Scientist: The surface this nanobody covers on thioredoxin from Mycoplasmatota is a patch of loops and strand flanked by helices.

The target sequence is: MLKELNKEQVLQEIQTGKPKLLVFYAQWCGPCRMYKSSLEEIASKDGLDVLRVDIDAHKEFAGEAGVQSIPFSQVYNNGKLVKQFTGFKPYEVLKQDVQEILK

The starting nanobody is: QVQLVESGGGMVQPGGSLRLSCAASGFTFDEYTMSWVRRAPGKGPEWVSYIENFKDRILYADSVKGRFTISRDNAKNTLYLQMNSLKPEDTALYYCARFPTGPRSFHYWGQGTQVTVSS

Predicted structure:
Amino acid sequence: MLKELNKEQVLQEIQTGKPKLLVFYAQWCGPCRMYKSSLEEIASKDGLDVLRVDIDAHKEFAGEAGVQSIPFSQVYNNGKLVKQFTGFKPYEVLKQDVQEILK
Amino acid sequence: QVQLVESGGGMVQPGGSLRLSCAASGFTFDEYTMSWVRRAPGKGPEWVSYIENFKDRILYADSVKGRFTISRDNAKNTLYLQMNSLKPEDTALYYCARFPTGPRSFHYWGQGTQVTVSS
């Protein structure tokens, strides 16, 4: 299941040290809506914790994260940012590109 | 500026075929992953097909596998979608999309070309 979170909640999730996929999005964003299907798949099929942040509701946090284009993804493992990327990814591409943290 | 111009849409009977083209300009075409996206009446965008510039990853949505073929001609800056065995549910506005390559890059869409499949 995808979690809709604010900054404090995201930081708490990252502090667990478990793998997290953090995604910044907006409701008006077409590619973000398509990406939601890929995110649901990787969460359900691969057990990846997916955290979503609406940039219109959390503008300061989005700015701090360096978001310039959406959807914007950050991969955390062991409490640290290990990878980030921009844009929609189909499920098969997303899974391949984050494969190292899915174990 | 980035331009993506789709063509080749039209009306066709169920079971028919169409070939869509997308002429790209204003960017280095062979550096970008390209995609076809469609929007059926009253529905949100649906990803159809995806092709990487030179890495040979080519993917299709389950609803079109075996019927649609995406291809690209990097020398002509053109993306194609061959659509065979068309069904009424394929009726949609079809867009050519350029995927971003980094944090300062954006998705771009063309204006779309209409495909209508009906008796």

With each chain numbered sequentially, how do they meet?

Colleague: Every structure and outcome here is a prediction, not a measurement. The binder's framework lies against target Gly30, Pro31, Met34, Phe88 and Pro90. Its CDR2 loop meets the target helix carrying Val93, while CDR3 reaches target Ser69 and Thr86 through Phe88.

Scientist: What about R104Y with S105G? In CDR3, Arg104 grazes target Gln68, and Ser105 makes a backbone hydrogen bond to target Ser69.

Colleague: The variant underperforms the starting design in silico. No reliable binding arrangement emerges, so contacts cannot explain it. Glycine may loosen the loop, or tyrosine may fit poorly.

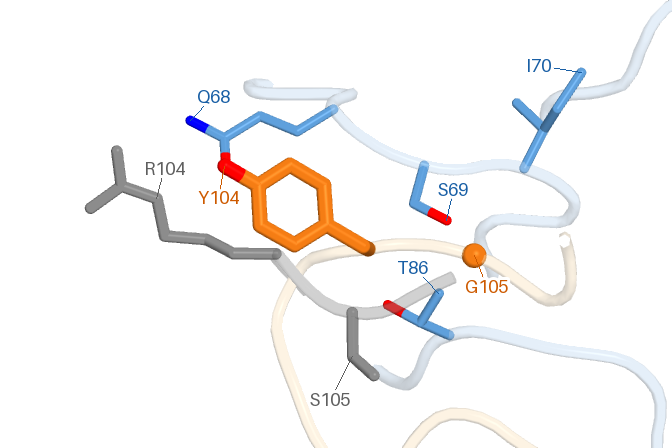
R104Y and S105G overlaid on the earlier pose near target Gln68 and Ser69, with old side chains gray, new ones orange and target residues blue. Throughout, dashed lines are the polar contacts of just the one model drawn; a bond that most other predictions lack is treated as absent in the text.

Scientist: And H107D? CDR3's His107 rests against target Pro31 and Gly87 and hydrogen-bonds to the backbone of target Phe88.

Colleague: It is inferior by the score, and its placement is uncertain. Aspartate is shorter and negatively charged, so it probably replaces neither the ring's packing nor its hydrogen bond.

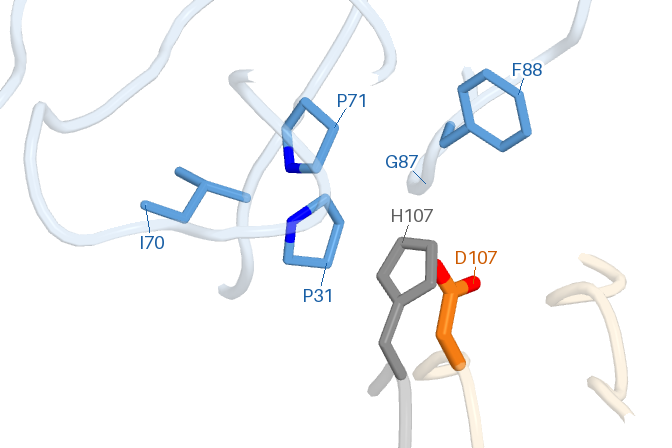
H107D beside target Pro31, Gly87 and Phe88.

Scientist: How about G102S with F106L? Binder Gly102 just brushes target Thr86, and binder Phe106 leans on target Ser69.

Colleague: This is expected to be a weaker binder than the start. It has no dependable pose. Serine might restrict a turn that glycine allows, but the two mutations cannot be separated.

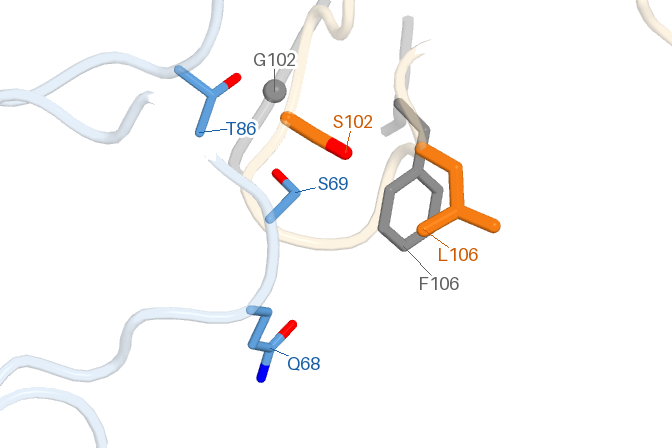
G102S and F106L near target Gln68, Ser69 and Thr86.

Scientist: What do R104G and F106K do, replacing the arginine near target Gln68 and the ring against target Ser69?

Colleague: The variant outperforms the start in silico and becomes the best design so far. Binder Gly104 lightly touches target Gln68 and Ser69, while binder Lys106 has no lasting contact. These contacts do not explain the gain. Perhaps glycine lets CDR3 settle more easily, or lysine suits a position open to water.

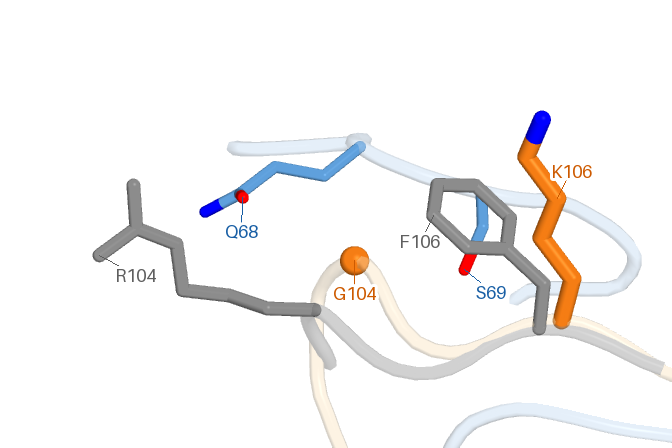
R104G and F106K beside target Gln68 and Ser69.

Scientist: Carrying those forward, what about G104T with H107E? Binder Gly104 has only those light contacts, while His107 sits against target Pro31, Gly87 and Phe88 and retains its hydrogen bond.

Colleague: By the score, it is far inferior to the best design so far, and it cannot be placed reliably. Glutamate may share aspartate's difficulty at binder position 107, though branched threonine could also strain the loop.

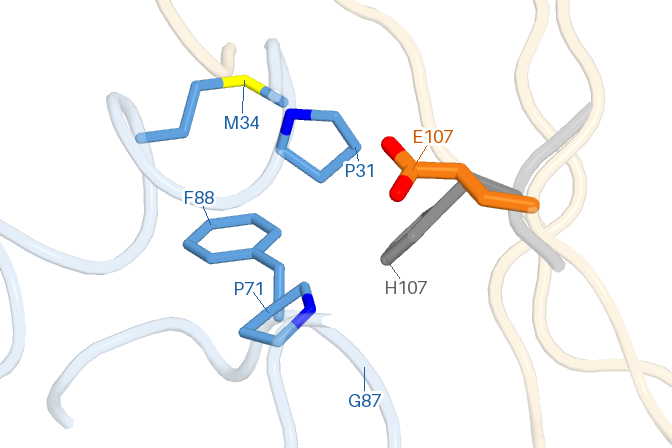
H107E overlaid on the earlier pose near target Pro31, Gly87 and Phe88.

Scientist: Take Y50K with G102L. CDR2's Tyr50 covers target Pro90 and Val93, and CDR3's Gly102 skims target Ser69 and Thr86.

Colleague: A much weaker binder is expected, with no clear docking position. Lysine would put a charge where an aromatic ring meets nonpolar side chains, and leucine could crowd the CDR3 turn. Either might be responsible.

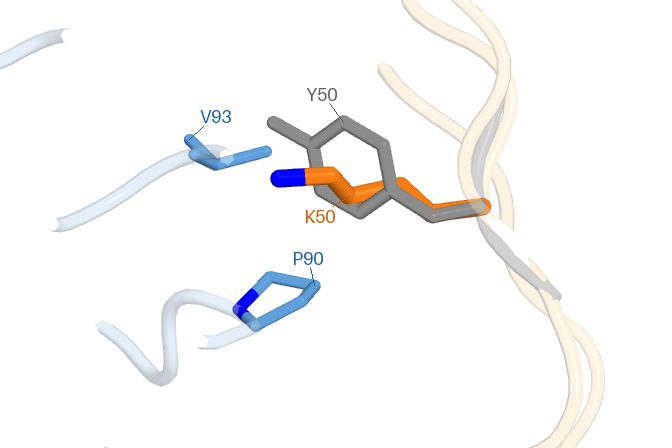
Y50K overlaid on the earlier pose beside target Pro90 and Val93.

Scientist: And P100A with G104Y? Binder Pro100 lies on target Thr86 and Gly87, while Gly104 grazes target Gln68 and Ser69.

Colleague: That pair underperforms heavily in silico and yields no trustworthy complex. Proline restricts the backbone, so alanine may cost both loop shape and packing. Tyrosine at 104 also appears in an earlier inferior variant, but never alone.

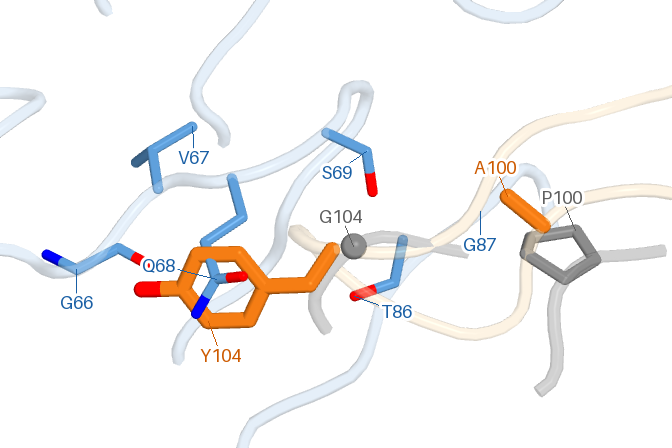
P100A and G104Y overlaid on the earlier pose near target Gln68, Ser69, Thr86 and Gly87.

Scientist: What about P100S with H107D? These replace the proline on target Thr86 and Gly87 and the histidine bonded to target Phe88.

Colleague: The variant is far inferior by the score, and its pose is unresolved. H107D is already unfavorable alone, so serine's share is unknown. Together they plausibly remove two supports from the same stretch of target.

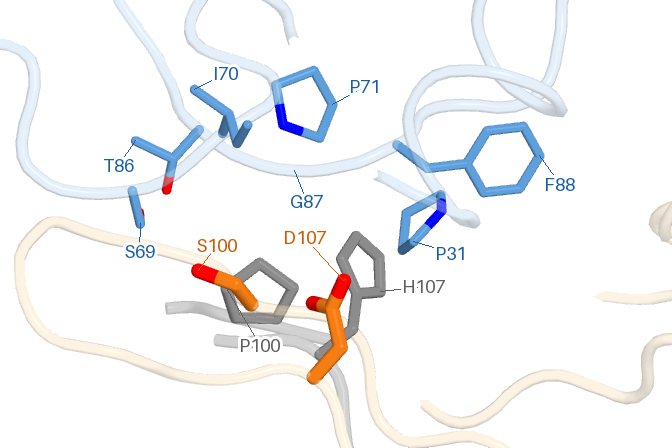
P100S and H107D near target Pro31, Thr86, Gly87 and Phe88.

Scientist: In CDR2, Leu59 contacts target Glu92 and Val93. How does L59Y fare?

Colleague: It is about level by the score, so leucine stays. Tyrosine keeps both contacts and adds a hydrogen bond to target Gln96. An exposed hydrogen bond competes with water, which may be why it brings no clear benefit.

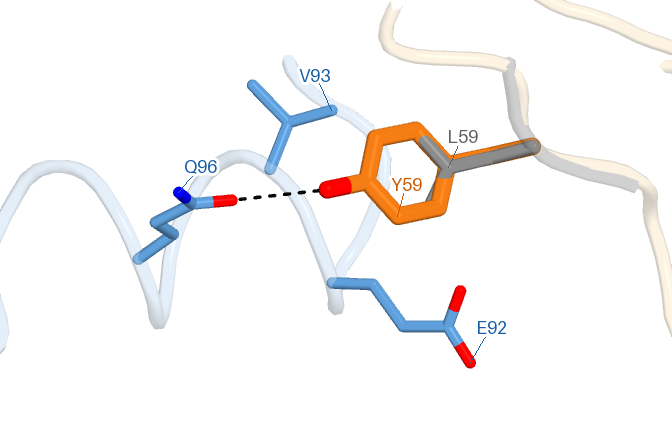
L59Y beside target Glu92, Val93 and Gln96.

Scientist: Consider P100I with P103E. Binder Pro100 rests on target Thr86 and Gly87, whereas Pro103 only brushes target Gln68 and Thr86.

Colleague: This is expected to be a far weaker binder. No convincing pose appears. Removing two prolines may leave CDR3 too flexible, although the added bulk or charge could also matter.

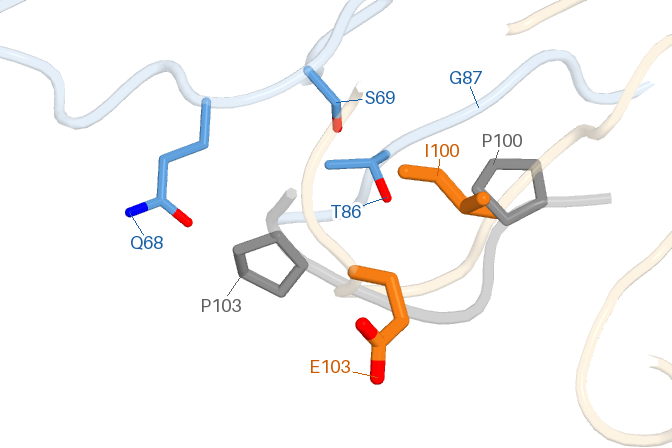
P100I and P103E near target Gln68, Ser69, Thr86 and Gly87.

Scientist: What happens with F54I and S105D? CDR2's Phe54 has no persistent target contact, and CDR3's Ser105 has its backbone hydrogen bond to target Ser69.

Colleague: The variant is superior by the score, and both mutations join the best design so far. Binder Ile54 still makes no regular contact, and Asp105 keeps the bond to target Ser69. The contacts leave the improvement unexplained, and neither mutation can take the credit alone.

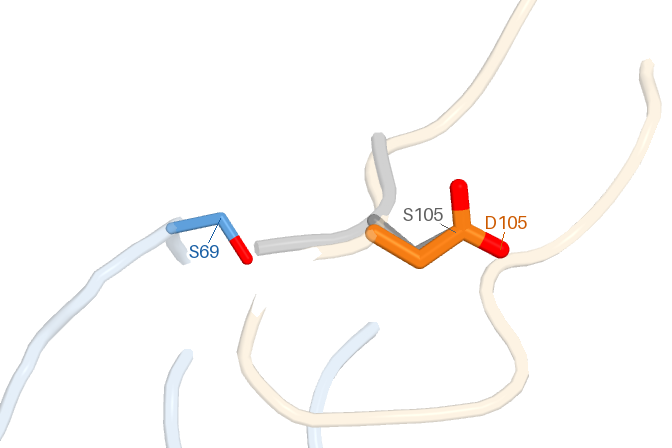
S105D beside target Ser69.

Scientist: CDR3's Phe99 packs against target Phe88. What does F99E do?

Colleague: It underperforms by a wide margin in silico. Glutamate hardly reaches target Phe88, although binder Trp109 gains contact with target Met34. The likely cost is a charge partly shielded from water beside a nonpolar ring.

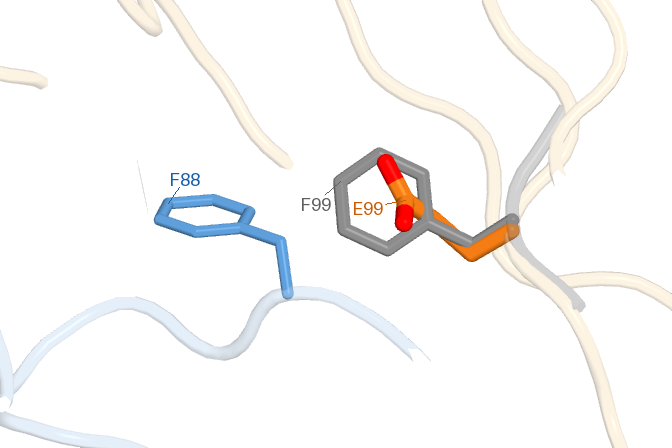
F99E beside target Phe88.

Scientist: And F99I, replacing that same ring against target Phe88?

Colleague: A much stronger binder is expected, and this becomes the best design so far. Isoleucine itself scarcely touches target Phe88, but binder Tyr50 now packs against that ring. A smaller nonpolar side chain may let its neighbors close in. Glutamate also gives up most of the direct contact, which suggests that side-chain chemistry separates the two outcomes.

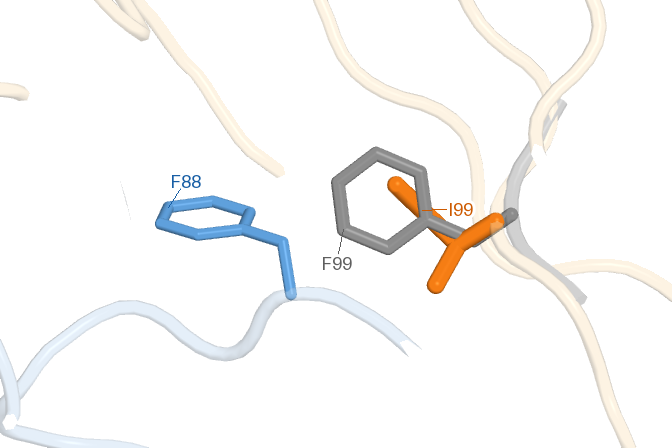
F99I beside target Phe88.

Scientist: From there, what about D105S with H107W? Binder Asp105 has the backbone bond to target Ser69, and His107 touches target Pro31 and Gly87 while bonding to target Phe88.

Colleague: By the score it is far inferior, with no credible placement. Serine at 105 supports the same bond in earlier designs, so suspicion falls on tryptophan being too large for histidine's niche. The pair does not isolate that effect.

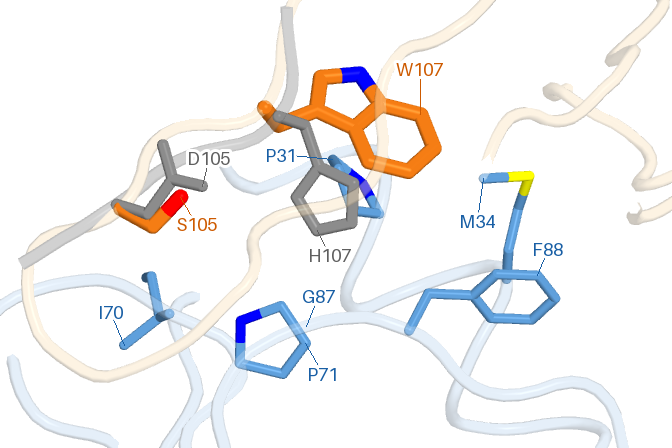
D105S and H107W with target Pro31, Met34, Gly87 and Phe88.

Scientist: How about E52L with L59K in CDR2? Glu52 grazes target Val93, and Leu59 lies against target Glu92 and Val93.

Colleague: In silico, the variant underperforms badly, and its contacts cannot be assigned with confidence. Lysine might seem a match for target Glu92, but it may cover target Val93 less well. Losing the binder's glutamate could matter too.

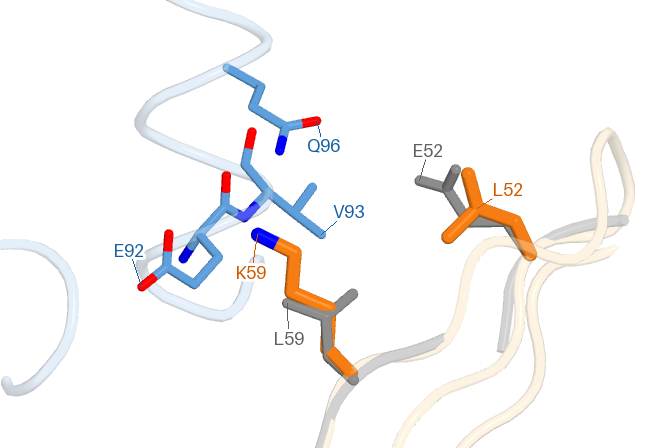
E52L and L59K overlaid on the earlier pose near target Glu92, Val93 and Gln96.

Scientist: What does H107D alone do in the best design so far? The histidine still meets target Pro31, Gly87 and the Phe88 backbone.

Colleague: It is expected to be a much weaker binder. Aspartate keeps only the contact with target Pro31. Binder Tyr50 loses its packing against target Phe88, and backbone hydrogen bonds disappear between binder Gly102 and target Thr86 and between binder Pro103 and target Ser69. The histidine therefore seems to hold the surrounding interface in position.

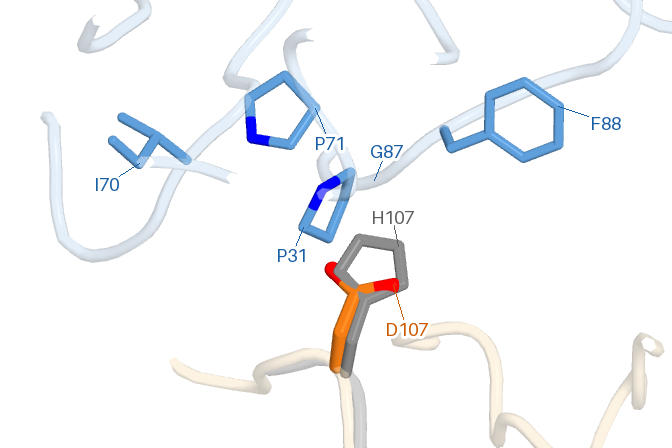
H107D among target Pro31, Ile70, Pro71, Gly87 and Phe88.

Scientist: And Y50G with E52L? Binder Tyr50 spans target Phe88, Pro90 and Val93, while Glu52 just reaches target Val93.

Colleague: That variant is far inferior by the score and has no reliable pose. Glycine probably leaves a gap over the nonpolar patch. However, both variants containing E52L fare poorly, so leucine may contribute.

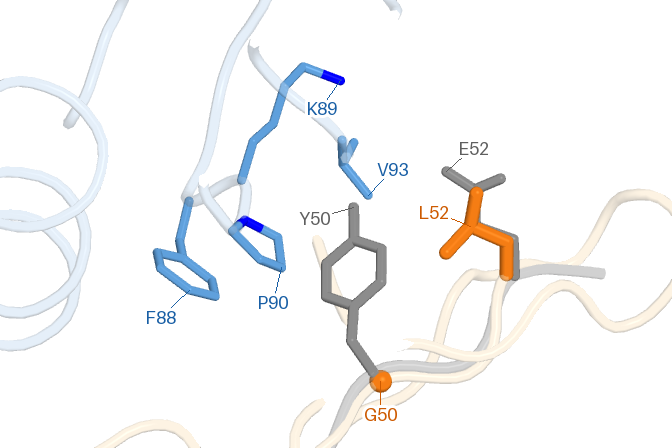
Y50G and E52L overlaid on the earlier pose near target Phe88, Pro90 and Val93.

Scientist: Which design comes out best overall?

Colleague: The one carrying F54I, F99I, R104G, S105D and F106K. It far outperforms the start in silico, and its interface is predicted with confidence.

Its sequence is: QVQLVESGGGMVQPGGSLRLSCAASGFTFDEYTMSWVRRAPGKGPEWVSYIENIKDRILYADSVKGRFTISRDNAKNTLYLQMNSLKPEDTALYYCARIPTGPGDKHYWGQGTQVTVSS

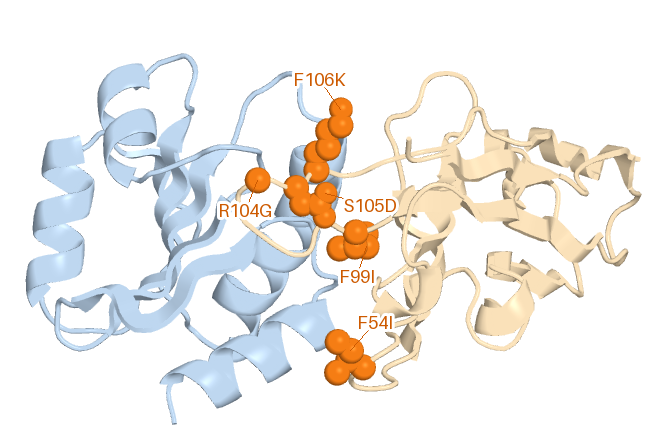
The whole final complex, with the target pale blue, the binder pale orange and side chains that differ from the start as orange spheres.

Scientist: What does this target want from a binder?

Colleague: The predictions favor nonpolar cover from the framework: Val37 and Pro45 on target Met34, Trp109 on target Pro31, and Trp47 on target Phe88 and Pro90. Binder Tyr50 extends that cover to target Val93, where leucine or tyrosine at binder position 59 serves about equally. Nearby, the binder's positive Lys55 and Arg57 form salt bridges with target Asp97, though no variant tests them.

In CDR3, they favor nonpolar isoleucine at 99, proline at 100, and histidine at 107 for its packing and its bond to the target backbone. Binder Gly102, Pro103 and Asp105 supply backbone hydrogen bonds to target Thr86 and Ser69, with a small glycine at binder position 104.

They most clearly disfavor acidic side chains at binder positions 99 and 107. With less certainty, because those mutations come in pairs, they also argue against bulk at 102, 104 or 107, lysine at 59, and replacing Tyr50, Glu52 or the CDR3 prolines.